# Nanobody variants against L-2-amino-thiazoline-4-carboxylic acid hydrolase

The nanobody covers a mostly helical surface of L-2-amino-thiazoline-4-carboxylic acid hydrolase from Actinomycetes, where methionine, leucine and aromatic side chains lie among charged and polar ones.

Target sequence: MSTNTNTDTNTDTDTDTDGVNHRARAGEAYRLWWQHDAHWYQGVAARFGQEAANEINAEALRKVALHVAQRVTRLSGGLPDSGDTGKDLQELRRRYDQCGDRMFPPELRNASTEVEGDDLIVLTLRRNFAVTMVRMAGSLDGYRCPCTDIHAGWSEGLGVTLTENRAESCLRDGDKACRLLMRVAAPGPSTSEG

Starting nanobody: EVQLVESGGRLVRTGGSLRLSCAASGRTFSDYIVGWFRQAPGKEREVVAAINPKDGYTWHADFVKGRFTISRDNAKNTVYLQMNSLKPEDTAVYYCAADKVFVAGRNAEYWGQGTQVTVSS

Here is the predicted structure of the unmutated complex.
């Protein structure tokens, strides 16, 4: 009998060759960095004003979001092109889910995505990581959520062009959830010259 | 410096109720976000609920929403966790923690020693 099917075949994502659990270490490092981000935001706000903190935060998050989505693209292989628009849009929805899962701690986020109609992906956040952090700190007044900047970064890294990118509702404003709209541009006609 | 002491953990039956207390000493902990965490044997420590004592804003994990309620008594420098409709999976050591920012993991600045909650069938 070969080494039976229960041989430990852990990938690089779980345990490396020296027995270190990469998932556990990545989680710890990740939580330390969002603590750093919280302190950084507050420091900029205290010294330079909250508008500056919001602008710097949004710019930084867009850049990180782009890199996260580029990695998802490398792992997924370019834009879906099955010939079935609905199937391709569902694949894009799953890739947006992967981007969010790579960026935000699951204990502070409650997210779901749905496809609506032929071209719309809707992200619903019943818990928003950033809004939670800022509200817990007592700094929600004047905070500008960077959600649409993050989604623009994700879309760029996934190779997706959006015709709509906006928040229909938001936890920041006292709504029960953020409802975030990402409308995917239809493929243009070939030789549209037009 | 802040010192945190949890109390109130005990054995209760499924469906029962229990209130945990986290008393702070030293500097006023109204300057800190206070959280309840739990750790079952062999599991990672997880945040259960948190409160900002200054304005009373609360956060609860989805797995306890509707069953547990965090609250405060600033005059006593104390935060409470009211636990209702207890289930066997709520069995854990419960820790109080405090930090200047919201912490979801083990990296809070101050920790209590923990109090054992056991839920029996």
């Amino acid at each position: 009998m070969s080494t039976n099917t229960n041989t430990d075949t852990n990938t690089d994502t779980d345990t490396d060759t020296d027995g270190v659990n990469h998932r556990a270490r990545a989680g710890e490092a990740y939580r330390l960095w969002w603590q750093h981000d919280a302190h950084w935001y507050q420091g900029v706000a205290a010294r330079f004003g909250q508008e500056a903190a919001n602008e710097i935060n949004a710019e930084a998050l867009r850049k990180v979001a782009l890199h996260v989505a580029q990695r998802v693209t490398r792992l997924s292989g370019g834009l879906p092109d099955s010939g079935d628009t609905g199937k391709d849009l569902q694949e894009l929805r799953r890739r947006y889910d992967q981007c969010g899962d790579r960026m935000f701690p699951p204990e502070l986020r409650n997210a779901s995505t749905e496809v609506e109609g032929d071209d719309l992906i809707v992200l619903t956040l019943r818990r928003n990581f950033a809004v939670t952090m800022v509200r817990m700190a007592g700094s929600l007044d004047g905070y500008r959520c960077p959600c649409t900047d993050i989604h623009a970064g994700w879309s760029e890294g996934l190779g997706v062009t959006l015709t709509e990118n906006r928040a229909e509702s938001c936890l920041r404003d006292g709504d029960k959830a953020c409802r975030l709209l990402m409308r995917v541009a239809a493929p243009g006609p070939s030789t549209s010259e037009g | 410096e802040v010192q945190l002491v949890e109390s109130g953990g005990r054995l209760v039956r499924t469906g029962g109720s229990l209130r945990l207390s986290c008393a702070a000493s030293g500097r006023t902990f109204s300057d800190y976000i206070v959280g309840w965490f739990r750790q079952a044997p062999g599991k990672e420590r997880e945040v259960v609920a948190a409160i900002n004592p200054k304005d009373g804003y609360t956060w609860h994990a989805d797995f306890v929403k509707g069953r547990f309620t965090i609250s405060r008594d600033n005059a006593k420098n104390t935060v409470y966790l009211q636990m209702n409709s207890l289930k066997p999976e709520d069995t854990a050591v419960y820790y109080c923690a405090a930090d200047k920012v919201f912490v979801a993991g083990r990296n809070a600045e101050y920790w209590g020693q923990g109090t054992q909650v056991t839920v029996s069938s």

All structures and outcomes come from computational prediction, and none is confirmed by experiment. Numbering runs sequentially along each chain and follows no antibody scheme. The starting nanobody is the first working design.

## I33F + A50R + D99R + A104G

Once these mutations are made, the binder is predicted to grip far more loosely than the working design. Beforehand, binder Ile33 rests against target Met136 and binder Ala104 against target Glu107 and Leu108. The variant has no reliable placement, so no single mutation can be blamed.

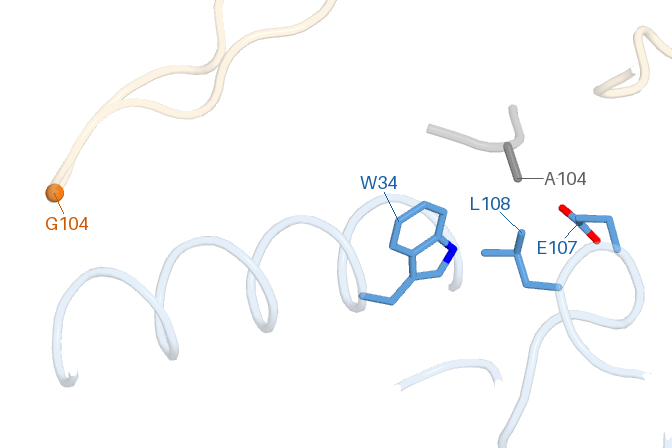
A104G laid onto the earlier pose, with the old side chain gray, the new one orange, and target Trp34, Glu107 and Leu108 blue. Here and below, any dashes link polar atoms that lie close in one sampled model; a bond that most other predictions lack is treated as absent in the text.

## I33L + D99E + K100S + F102Y

Should this set be adopted, a far weaker hold is expected. It alters binder Ile33 and Phe102, which both meet target Met136. Disturbed hydrophobic packing is plausible, but the new pose is too uncertain to tell.

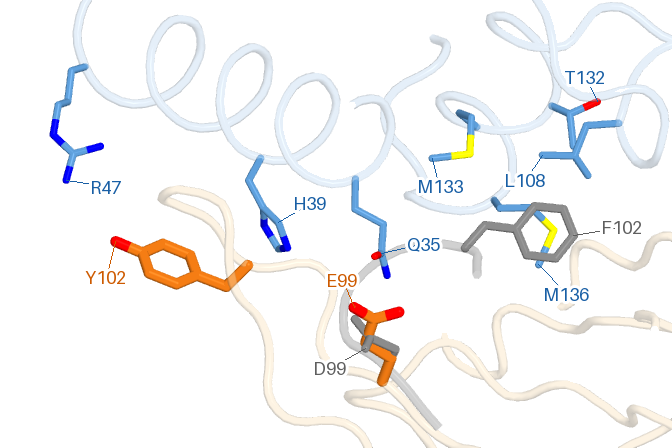
F102Y and D99E laid onto the earlier pose, with target Gln35, His39, Leu108 and Met136.

## I51L

Think of I51L as a downgrade to predicted binding. Binder Ile51, in CDR2, only grazes target Met136, and the leucine variant cannot be placed reliably. The contacts do not explain the loss.

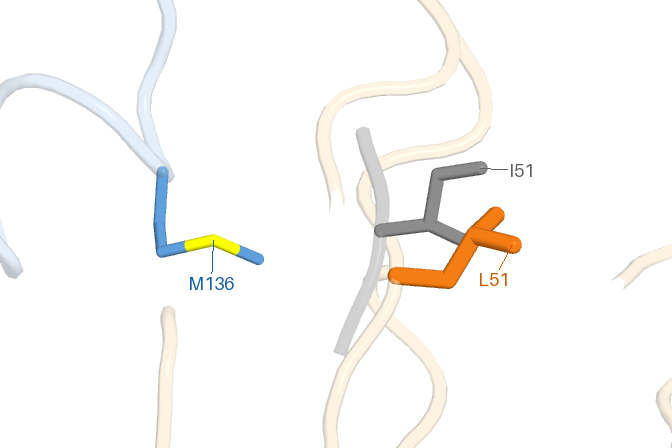
I51L with target Met136.

## D55G

Introducing D55G increases predicted affinity, and it enters the working design. CDR2 gives up its salt bridge to target Arg135. Binder Asn52 trades its hydrogen bond to the backbone of target Met136 for packing against that residue, joined by binder Ala50. Glycine may let the loop settle differently in this background.

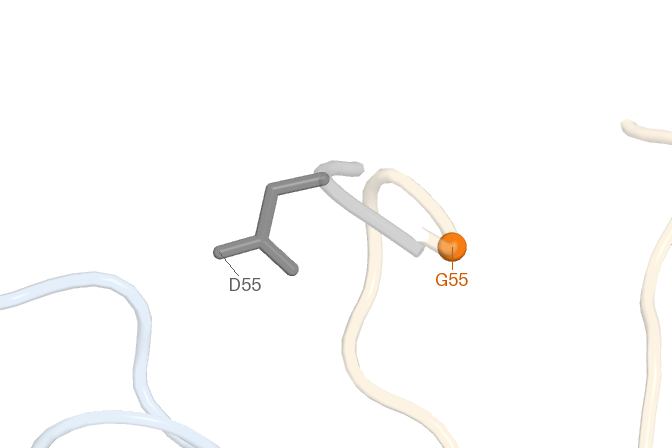
D55G, with the old binder laid onto the new pose and no target residue near enough to draw.

## A104F

Once A104F is made, the modelled grip tightens, and the mutation is kept alongside D55G. In CDR3, alanine contacts target Glu107 and Leu108 and hydrogen-bonds through its backbone to target Arg31. Phenylalanine reaches target Arg31, Trp34, Pro105, Leu108, Phe129 and Met133. The ring probably fills a largely hydrophobic hollow that a methyl group leaves open.

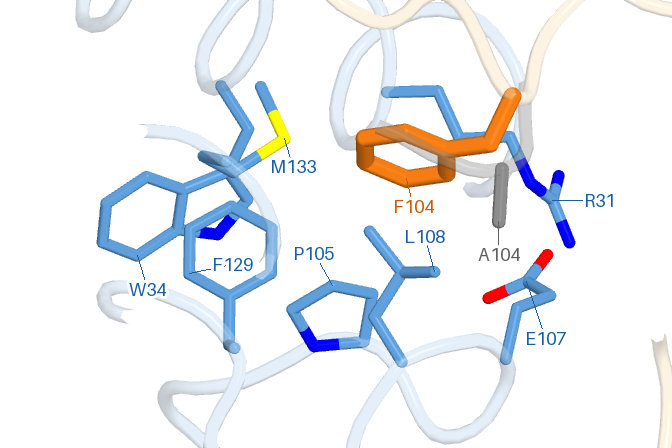
A104F with target Arg31, Trp34, Pro105, Leu108, Phe129 and Met133.

## I51M

Should I51M be adopted, the predicted hold becomes far weaker. Methionine, like isoleucine, hardly reaches target Met136, but binder Phe104 loses target Trp34 and Met133, suggesting an indirect effect on CDR3.

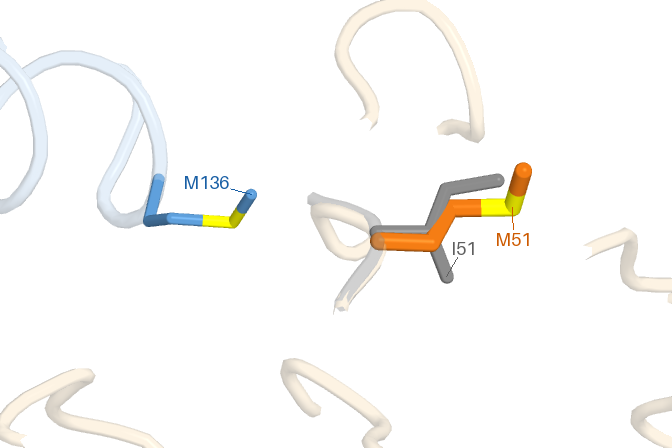
I51M with target Met136.

## G55D

Think of G55D as roughly neutral for computed binding. It restores the salt bridge to target Arg135 and the hydrogen bond from binder Asn52 to target Met136. Glycine's earlier advantage apparently fades with binder Phe104 present, though the working design retains Gly55.

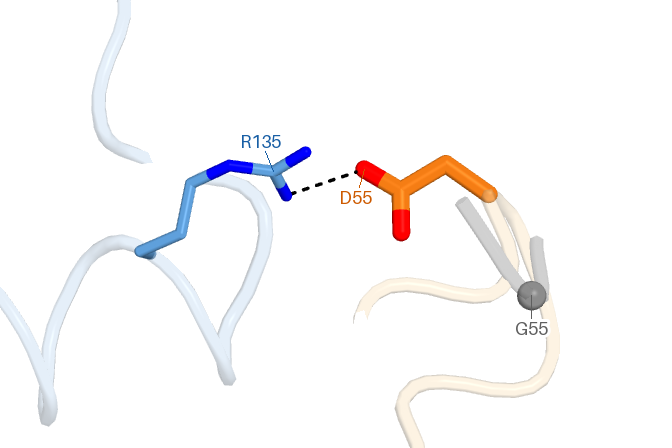
G55D with target Arg135.

## D31T + V103P + G105F + N107V

Introducing this group lowers predicted affinity. Binder Phe105 gains target Arg31, Trp34, Pro105 and Phe129, while binder Val107 lies against target Leu32 and Gln35 without asparagine's backbone hydrogen bond. Binder Trp59 and His60 lose target Arg127, so the added CDR3 bulk may cost contact elsewhere.

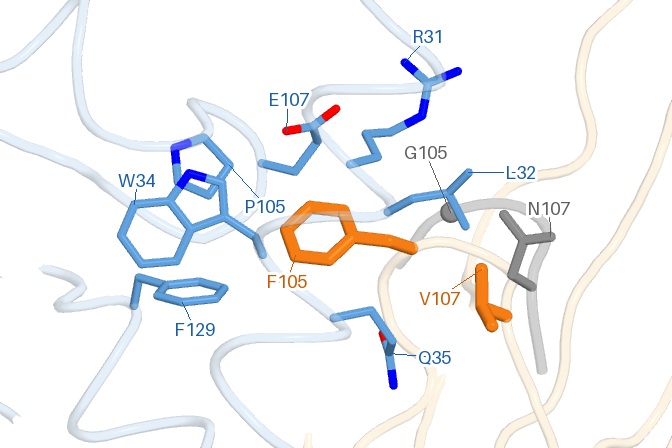
G105F and N107V with target Arg31, Leu32, Trp34, Gln35 and Phe129.

## Y57T + D99Y + V101M + A108S

Once these mutations are made, a far looser grip is predicted, with no dependable pose. In the working design, binder Tyr57 covers target Arg135 and Met136, and binder Val101 meets target Ala38 and His39. Either replacement could matter, but neither is isolated.

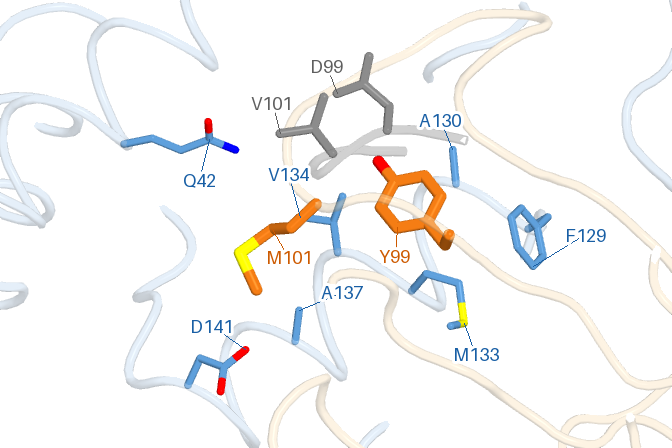
V101M and D99Y with target Gln42, Phe129, Met133 and Ala137.

## I51M + G55D + R106G + N107H

Should this combination be adopted, the target is expected to be held more tightly, and it becomes the working design. Binder His107 keeps asparagine's contacts with target Leu32 and Gln35, adding packing and a hydrogen bond to target Glu28. Binder Asp55 regains target Arg135, while binder Gly106 makes no lasting contact.

Histidine is a plausible contributor, although no design tests it alone. The contacts do not explain why I51M is tolerated here.

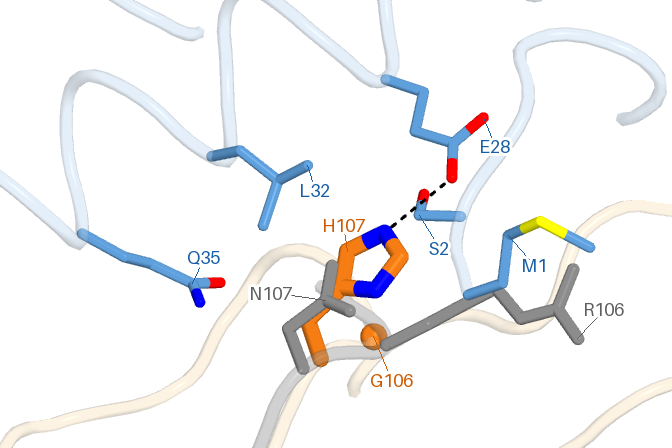
N107H and R106G with target Glu28, Leu32 and Gln35.

## M51V + W59T + D99N + V101Q

Think of this set as a large downgrade to predicted binding. It removes the binder Trp59 ring from target Leu108, Arg127 and Thr132, and alters binder Asp99 and Val101, both partners of target His39. Threonine probably cannot cover the same area, but the uncertain pose leaves the cause open.

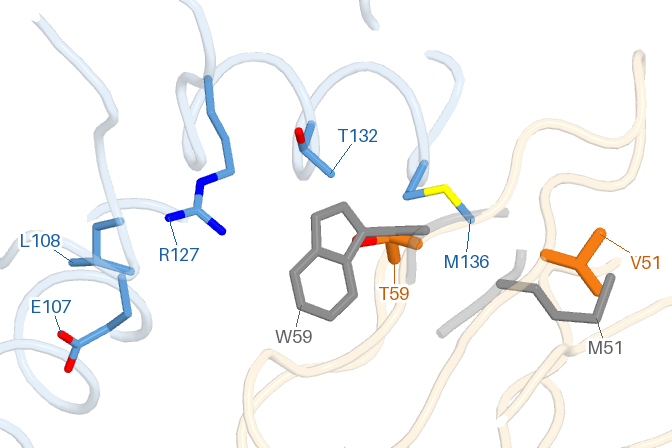
W59T and M51V with target Leu108, Arg127, Thr132 and Met136.

## M51F

Introducing M51F sharply reduces computed affinity and leaves no trustworthy placement. Binder Met51 only brushes target Met136, so the rigid ring may instead disturb the nanobody's own packing beneath CDR2.

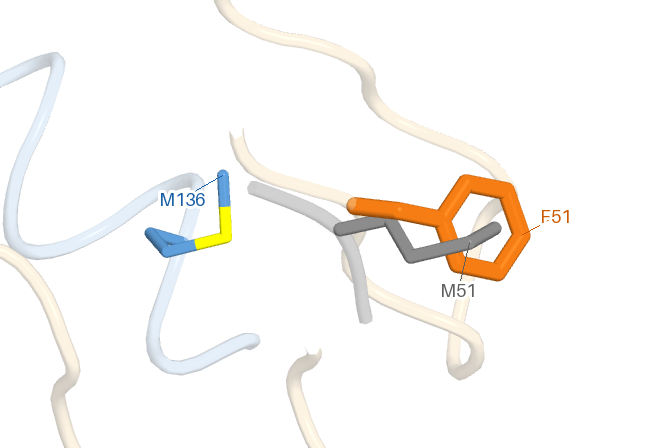
M51F with target Met136.

## G105W

Once G105W is made, the modelled grip is far looser. Where glycine scarcely meets target Arg31, tryptophan contacts much of the hollow used by binder Phe104 and hydrogen-bonds to target Glu107. The pose shifts, and binder Phe102 loses target Leu108, Thr132 and Met136. The new contacts seem to displace more valuable ones.

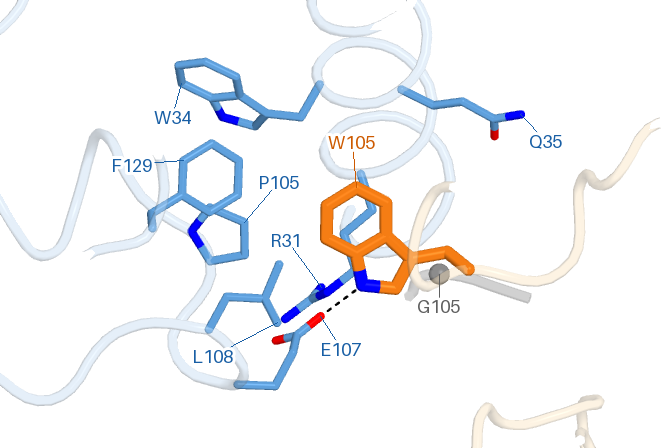
G105W with target Arg31, Trp34, Pro105, Glu107 and Phe129.

## F102Y

Should F102Y be adopted, a weaker hold is predicted. Binder Phe102 sits among target Leu108, Thr132, Met133 and Met136. Tyrosine keeps only Met133 of these and turns toward target Trp34, Gln35 and Ala38, while binder Phe104 loses target Arg31, Trp34 and Pro105. The hydroxyl probably suits the original, mostly nonpolar site poorly.

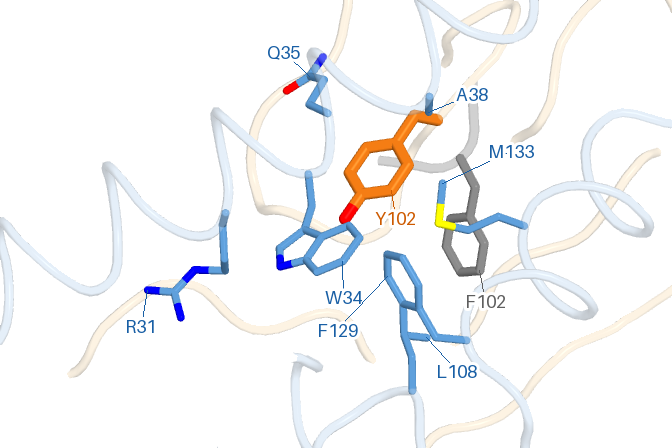
F102Y with target Trp34, Gln35, Ala38 and Met133.

## N52L

Think of N52L as a major downgrade to expected binding, with no reliable pose. Binder Asn52 hydrogen-bonds to the backbone of target Met136, which a leucine side chain cannot do. Since D55G loses that bond and still fares better, leucine's shape or its effect on CDR2 probably matters too.

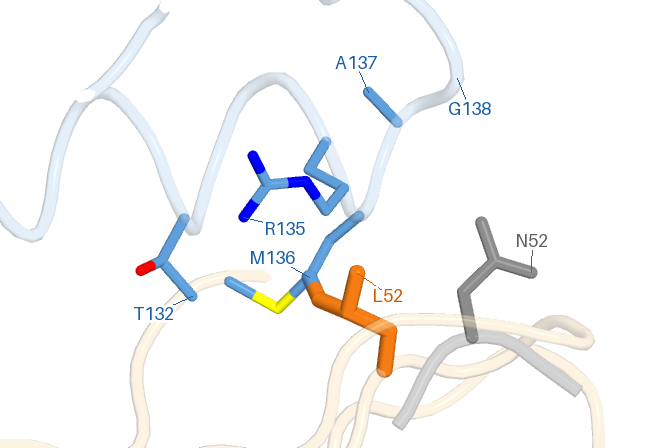
N52L with target Arg135, Met136 and Ala137.

## G106R

Introducing G106R leaves predicted affinity about unchanged, and the working design keeps Gly106. Arginine forms a salt bridge to target Glu28 where glycine has no steady partner. The cost of desolvating and ordering the long side chain may cancel that gain.

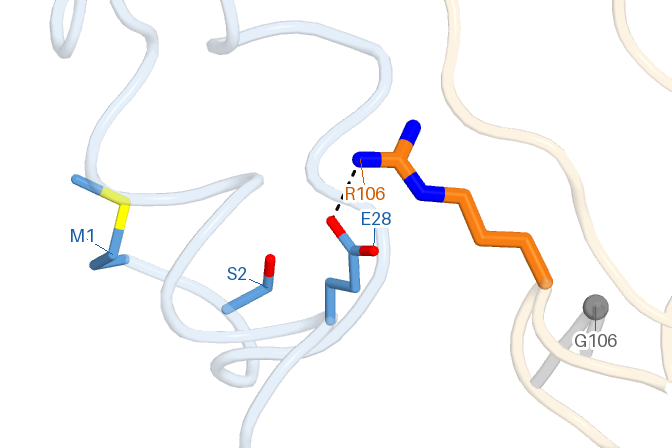
G106R with target Met1, Ser2 and Glu28.

## F102S

Once F102S is made, the computed grip loosens. Serine offers a backbone hydrogen bond to target Gln35 but gives up the ring's hydrophobic contacts. As with tyrosine, binder Phe104 loses target Arg31, Trp34 and Pro105, suggesting that one phenylalanine helps seat the other.

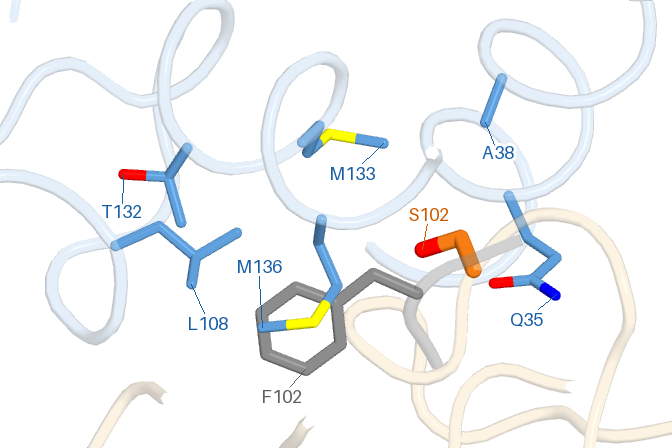
F102S with target Gln35, Leu108, Thr132, Met133 and Met136.

## K100Y + F102D + F104I + G106F

Should these mutations be adopted, the predicted hold is far weaker and the placement uncertain. Binder Phe102 and Phe104 both lose their rings, and aspartate brings charge to a hydrophobic site. These are likely causes, though their shares cannot be separated.

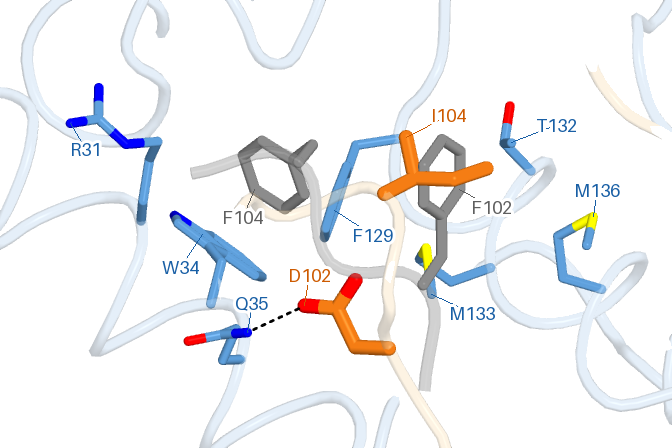
F104I and F102D with target Trp34, Phe129, Met133 and Met136.

## I51M + A104F + R106G + N107H

The best design overall carries these mutations relative to the start, with binder position 55 back at aspartate. Its predicted binding is far better than the start's, and its modelled interface is moderately confident.

Final sequence: EVQLVESGGRLVRTGGSLRLSCAASGRTFSDYIVGWFRQAPGKEREVVAAMNPKDGYTWHADFVKGRFTISRDNAKNTVYLQMNSLKPEDTAVYYCAADKVFVFGGHAEYWGQGTQVTVSS

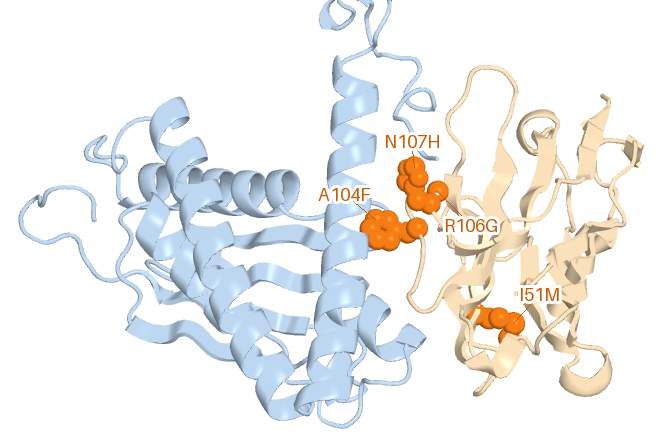
The final complex, with the target pale blue, the binder pale orange and side chains that differ from the start as orange spheres.

## What the predictions favor

The predictions favor paired phenylalanines in CDR3: binder Phe102 against target Leu108, Thr132, Met133 and Met136, and binder Phe104 in the hollow around target Trp34, Pro105 and Phe129. Histidine at binder position 107 suits target Glu28, though its support comes only from a combined change.

In CDR2, they favor the small, polar Asn52. Binder Ile33, Tyr57, Trp59 and Val101 supply further packing and binder Asp99 hydrogen-bonds to target His39, but these are changed only in groups. Salt bridges from binder positions 55 and 106 appear optional.

They disfavor bulky rings in place of binder Gly105, polar replacements for Phe102, and leucine at 52. Binder position 51 calls for caution despite its slight contact: every single mutation there weakens predicted binding, and methionine is carried forward only in combination.